# Designing a minibinder against a Tat pathway signal protein

The target was a Tat pathway signal protein from Phyllobacteriaceae, or possibly one domain of it.

Target sequence: MRLGTIIAAATASTLMMLGSSGNVLAQSAPSLSLEFNGLEKSDNGCRLTFVVNNGFPNTLNRAAFEIAMFNTEGAVDRLTVLEFKELPAGKTKVTRFNLAGADCAKIGRILVNEVTDCTGEGVDTASCRAALKTNSRAGSVQFGL

Starting binder sequence: EEDQYVFVLSLEEFREVYKEAKRYAEENGLAFDDAAAFAYVQSFMEERFREAYGAPSEKFDRYIDDRLKDYRYEVERLYRLLQQ

A model of the two together, with the target as the first chain:
């Protein structure tokens, strides 16, 4: 009957062994990592430490973020721009951000509210925002998007 | 290892400076619109920024001038929060 016809096609197509010769340019999606590393009292304010990594394949000439700071009662208290100048491709950089007049003890949360500038080959603010990842090592202050 | 120096008004401080800007305009017979408010607050912040960081060298003044490019944006953002 019925010729099962099951051409089991030994699809074992061994083919796999050679795919390795392709110089596939499939790279992971670019990322821009921003870590809030801590805060400490400074002479005339509060010093925030950030660690940034440029996971884009090209240098960023400038990346800037508006951050909103909430007091410990949950109200927005300050807005400012966090600026990173040149970030070579793959670079991890530490930047300290001195806020004159700020009291570290009164900062409850920091929000990355906007990407206000992102310049470099093949990027703009939209692509940098899409690639932005945040984390915090300062547990006393919430940080993120 | 880079340090950036920023002075920004808290929202409470901004409200007080905004009231001062309005009083100044009224006392001097000047129109008080968004542009006048922004100019006053921006001048106040620039003066306080220079006072907070001291720094009377030409190298430091150029650094401060580079930072002042973001102050207009920050003042506008603060102003809009007050309008809500």
């Amino acid at each position: 009957m019925r010729l099962g016809t099951i051409i089991a096609a030994a699809t074992a197509s061994t083919l796999m062994m050679l795919g390795s010769s392709g110089n596939v340019l499939a790279q992971s999606a670019p990322s821009l990592s921003l870590e809030f590393n801590g805060l400490e009292k400074s002479d005339n304010g509060c010093r925030l430490t950030f660690v940034v990594n440029n996971g884009f394949p090209n240098t960023l000439n400038r990346a800037a973020f508006e951050i909103a700071m909430f007091n410990t009662e949950g109200a927005v208290d300050r807005l400012t721009v966090l600026e990173f100048k040149e970030l070579p491709a793959g670079k991890t950089k530490v930047t300290r951000f001195n806020l004159a007049g700020a009291d570290c003890a009164k900062i409850g949360r920091i929000l990355v509210n906007e990407v206000t500038d992102c310049t470099g080959e093949g990027v703009d603010t939209a692509s940098c925002r899409a690639a932005l990842k945040t984390n915090s090592r300062a547990g006393s202050v919430q940080f993120g998007l | 290892e880079e340090d950036q120096y920023v002075f920004v008004l808290s929202l409470e401080e901004f409200r007080e400076v905004y009231k001062e800007a309005k009083r100044y305009a009224e006392e001097n017979g000047l129109a008080f619109d968004d542009a006048a408010a922004f100019a006053y607050v921006q001048s106040f912040m620039e003066e306080r920024f220079r006072e907070a960081y001291g720094a009377p060298s030409e190298k430091f003044d150029r650094y401060i001038d580079d930072r002042l490019k973001d102050y207009r944006y920050e003042v506008e953002r603060l102003y809009r929060l007050l309008q809500q």

Every structure here was computed, and every binding outcome was inferred from those models rather than measured.

## The binder's strand, loop and third helix

In trial 1, with D3S made in the binder's strand, binding was likely to be comparable to that of the starting design. D3 had formed a salt bridge with target R47, whereas serine hydrogen-bonded to target N98. One polar contact may have compensated for the other, and the starting design remained the best design so far.

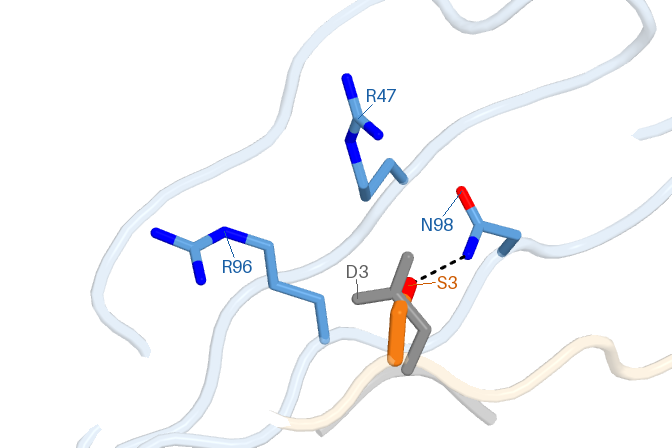
D3S near target R47, R96 and N98, with the old side chain in gray, the new one in orange and target residues in blue. Dashes in these pictures mark polar contacts in a single prediction; some don't hold up in repeat predictions, and the text doesn't count them.

In trial 2, Y73N in the third helix weakened predicted binding and was discarded. Y73 had hydrogen-bonded to target E66 and lain against target E66, V81 and T116. The variant could not be placed reliably on the target. Asparagine can form hydrogen bonds, but probably lacked the reach and broad surface of the ring.

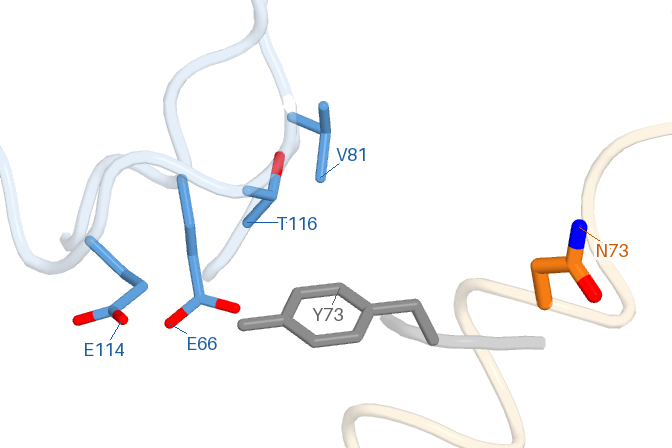
Y73N with target E66, V81, E114 and T116.

For L9E, in trial 3, predicted binding was lower, and leucine was retained. L9, in the loop after the strand, had only grazed target D77 and R78, and the variant gave no dependable model of the complex. Such marginal contacts did not explain the loss.

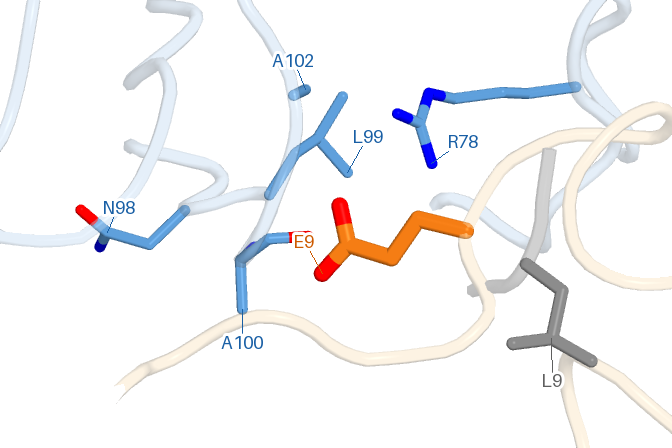
L9E laid onto the earlier design's pose, with target R78, N98, L99, A100 and A102.

With F7Q, in trial 4, binding was likely to be poorer, so phenylalanine stayed. The F7 ring had projected from the strand onto target A100. The variant's position on the target was uncertain, but a flexible, polar glutamine would plausibly cover an alanine methyl group less well.

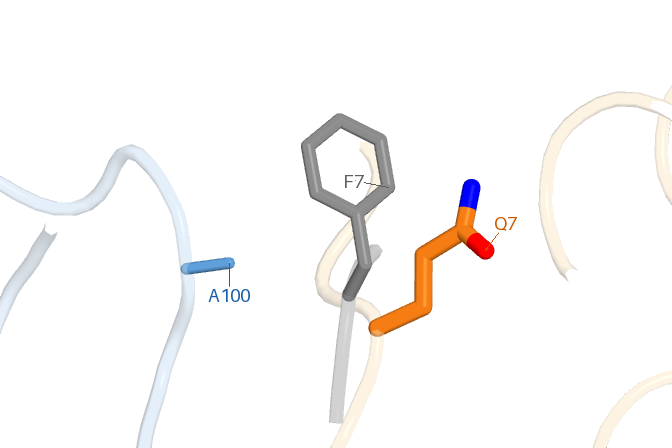
F7Q with target A100.

In trial 5, R67L weakened predicted binding and was set aside. R67, in the third helix, had made only glancing contact with target V81, and no convincing arrangement emerged for the variant. Leucine gave up length, charge and hydrogen-bond donors, but the contacts did not reveal which mattered.

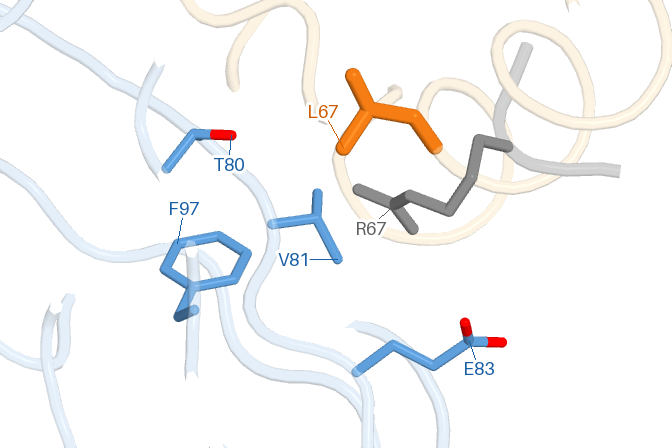
R67L laid onto the earlier design's pose, with target T80, V81, E83 and F97.

For Y73R, in trial 6, predicted binding was lower, and tyrosine again stayed. Arginine might in principle have paired with target E66, yet the complex could not be modelled with confidence. Since both a short amide and a long cation fared worse, the ring's fit across target E66, V81 and T116 seemed to matter more than polarity alone.

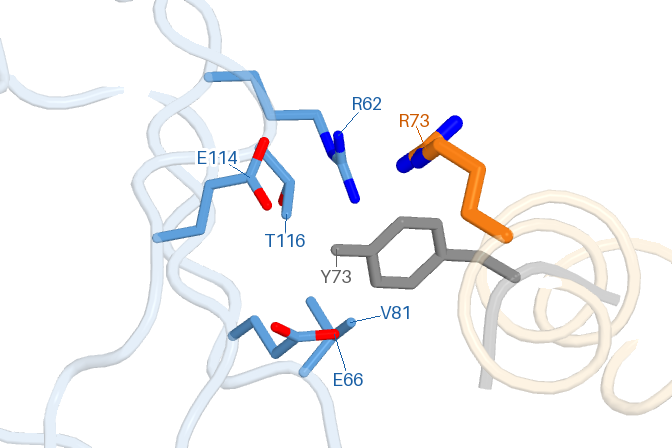
Y73R with target R62, E66, V81, E114 and T116.

With S10W, in trial 7, binding was likely to be poorer, and the substitution was dropped. The small loop residue S10 had rested against target R78, while the variant had no well-defined placement. Tryptophan can stack against arginine, but may have been too bulky here.

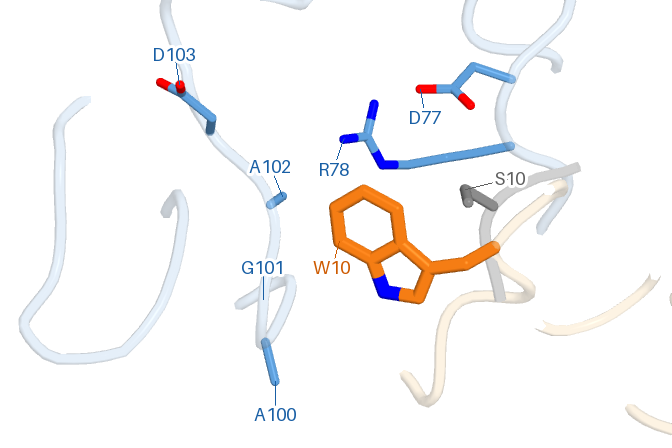
S10W with target D77, R78 and A100 through D103.

## Charged positions in the third helix

In trial 8, K69E improved predicted binding and was carried forward in the best design so far. Neither lysine nor glutamate made lasting contact with the target, so the contacts offered no explanation. Reversing the charge may have altered longer-range electrostatics or the stability of the binder's helix.

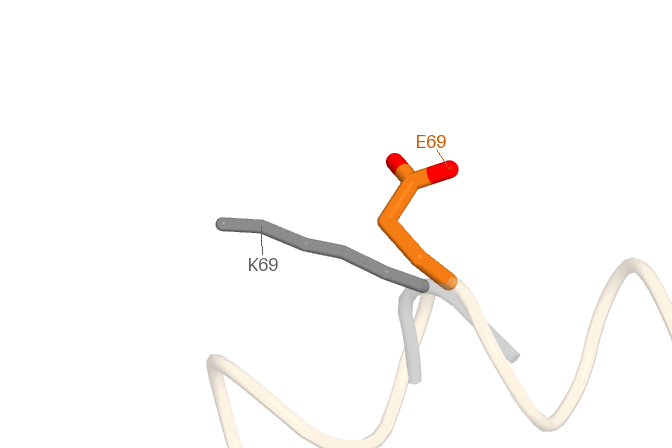
K69E, with no target residue close enough to be drawn.

For R77M, in trial 9, predicted binding was lower than for the K69E design, so arginine was kept. Binder R77 had lain against target E66 and formed a salt bridge with it; methionine instead met target L79. Elsewhere, binder V6 gained contact with target T80 and F97, and binder R67 bonded to the backbone of target V81, while binder Q4 lost its hydrogen bond to the backbone of target E83. The gains apparently could not repay the lost polar interactions.

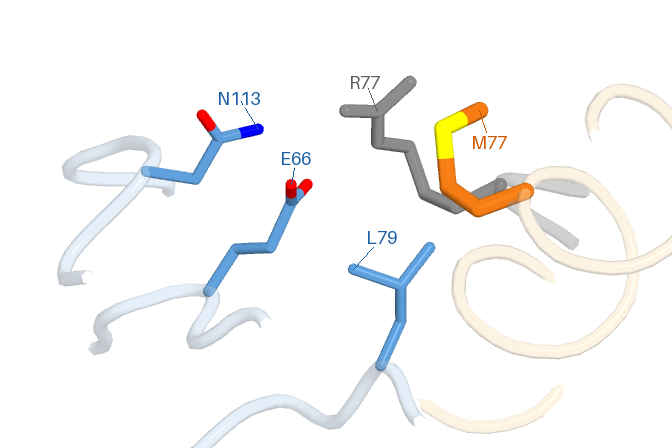
R77M with target E66, L79 and N113.

## The strand and its adjoining loop

With L9F, in trial 10, binding was likely to be poorer, and leucine stayed. L9 had skimmed target R78, and phenylalanine did little more, brushing target D77 and R78. Binder E13 also lost its salt bridge with target R78. Because both a charged and an aromatic replacement fared worse, leucine may have helped to shape the binder's own loop.

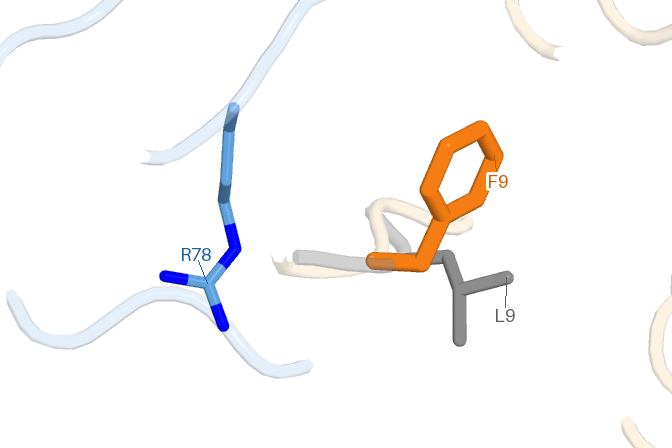
L9F with target R78.

In trial 11, V6I greatly improved predicted binding and joined K69E in the best design so far. Like valine, isoleucine made backbone hydrogen bonds with target N98 and A100 and nestled against target L99. Both side chains are β-branched and suit a strand, but the extra carbon may have filled the space better.

The listed contacts changed only elsewhere. Binder A52 settled against target N44, binder R67 bonded to the backbone of target V81, and binder R77 reached target L79. Meanwhile, binder V8 lost a hydrogen bond to target R78, and binder L81 left target L79. A small reseating of the binder may therefore have contributed.

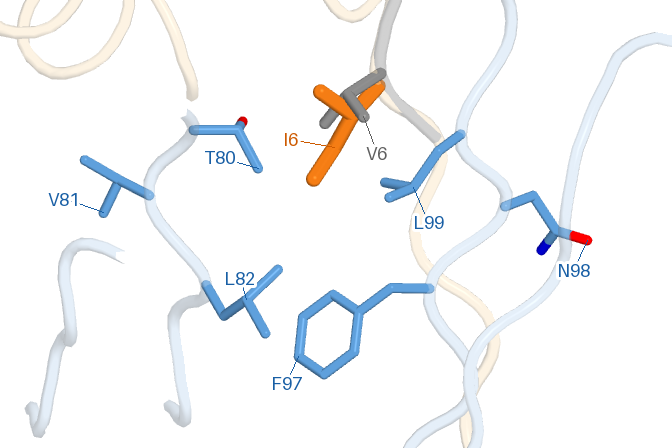
V6I with target T80, V81, L82, F97, N98 and L99.

For S10N, in trial 12, predicted binding was much lower than for K69E+V6I, and serine was retained. Asparagine touched target D77 as well as R78, and binder V8 and L81 recovered the contacts lost in trial 11. However, V8 lost its backbone pairing with target A100, and binder A52 no longer rested against target N44. Together with S10W, this suggested that a larger side chain here displaced the end of the strand.

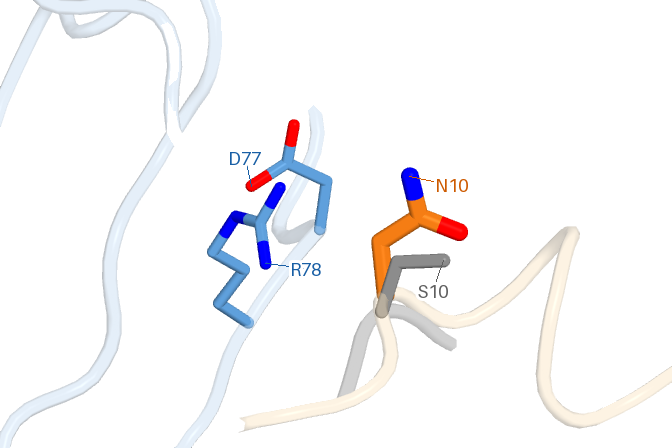
S10N with target D77 and R78.

## The second helix and the strand

With E46R, in trial 13, binding was likely to be far poorer, so glutamate stayed. Neither residue at this second-helix position held a persistent target contact. Binder L78 gained contact with target L79, but binder A52 drew back from target N44, and binder R67 lost its hydrogen bonds to target T80 and V81. The effect was presumably indirect. As at binder position 69, the acidic residue was favored, although the contacts did not show why.

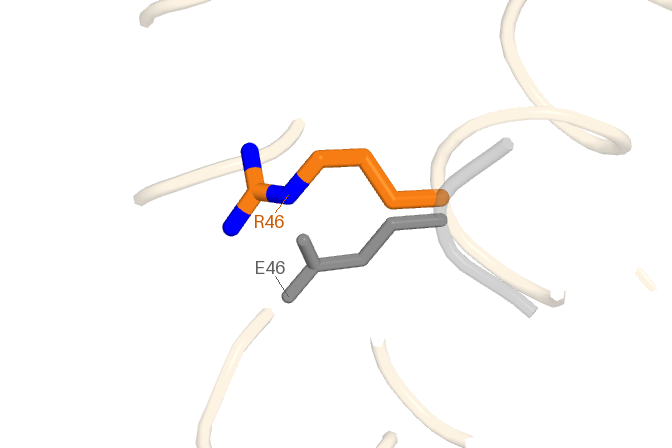
E46R, with no target residue close enough to be drawn.

In trial 14, Y5L weakened predicted binding and was not adopted. Y5 had lain against target N98, whereas leucine only brushed target N98 and A100. Binder D3 gained a salt bridge with target R47, and binder I6 met target F97, but backbone hydrogen bonds from binder E2, Q4 and A52 to target R96, N98 and N44, respectively, disappeared. The flat ring probably helped to seat the strand.

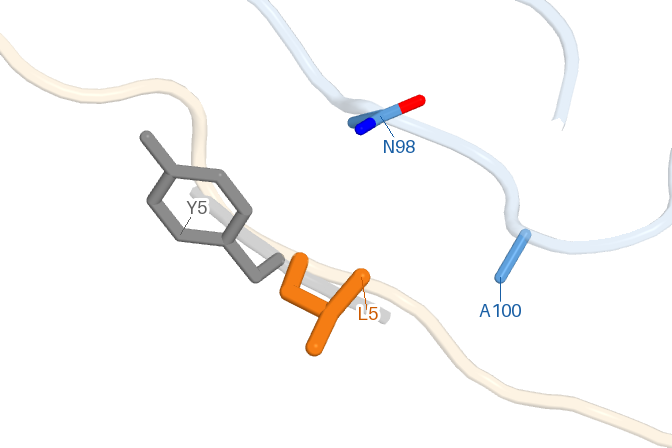
Y5L with target N98 and A100.

For V8A, in trial 15, predicted binding was much lower, and valine was kept. V8 had fitted against target R78, T80 and L99 while pairing with the backbone of target A100. Alanine made only a backbone hydrogen bond to target R78. Although binder I6 gained contact with target F97, binder F7 left target A100 and binder A52 left target N44. Removing two methyl groups seemed to loosen this whole end of the interface.

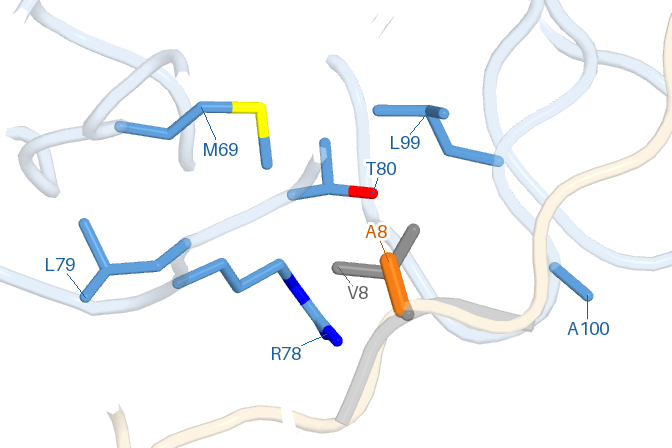
V8A with target M69, R78, L79, T80, L99 and A100.

With Y53F, in trial 16, binding was likely to be far poorer, so tyrosine remained. From the second helix, Y53 had hydrogen-bonded to the backbone of target N98 and A100 and rested against A100. Phenylalanine, which lacks only the hydroxyl, kept no stable target contact. Binder I6 gained contact with target F97, but binder F7, A52 and R67 lost interactions with target A100, N44 and T80, respectively. The hydroxyl thus appeared to anchor the second helix beside the paired strands.

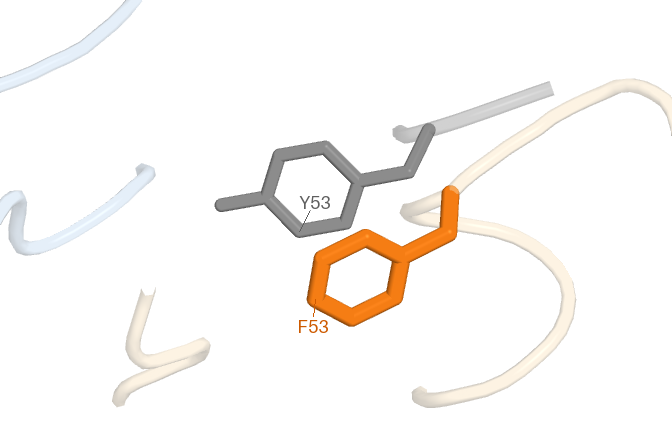
Y53F, with the old binder laid onto the new pose and no target residue close enough to be drawn.

## The assembled interface

The best design overall was V6I+K69E. It had a confidently modelled interface and was predicted to bind far better than the starting design.

Final binder sequence: EEDQYIFVLSLEEFREVYKEAKRYAEENGLAFDDAAAFAYVQSFMEERFREAYGAPSEKFDRYIDDRLEDYRYEVERLYRLLQQ

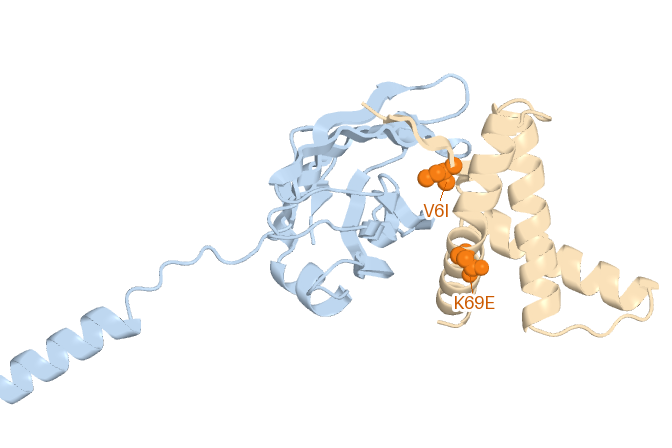
The final complex, with the target in pale blue, the binder in pale orange and the side chains of V6I and K69E as orange spheres.

## What this target wants from a binder

The predictions favored a binder strand paired backbone to backbone with target V94, R96, N98 and A100. Along it, they favored β-branched hydrophobic residues facing target L99, with isoleucine at binder position 6 and valine at 8, and aromatic rings at 5 and 7 over target N98 and A100. Position 3 accepted either aspartate or serine.

From the helices, the models favored a tyrosine hydroxyl at binder position 53 for the target backbone, tyrosine at 73 across target E66, V81 and T116, and arginine at 77 to pair with target E66. Arginine was also preferred at 67, where it bonded to target T80 and V81 in the final model. Binder D70 and E74 added polar contacts with target R62 and T80, but were never varied.

The predictions argued against enlarging binder S10, replacing L9 with glutamate or phenylalanine, shrinking V8, or removing the Y53 hydroxyl. They also favored glutamate over the basic residues compared with it at binder positions 46 and 69, even though neither position held a steady contact with the target.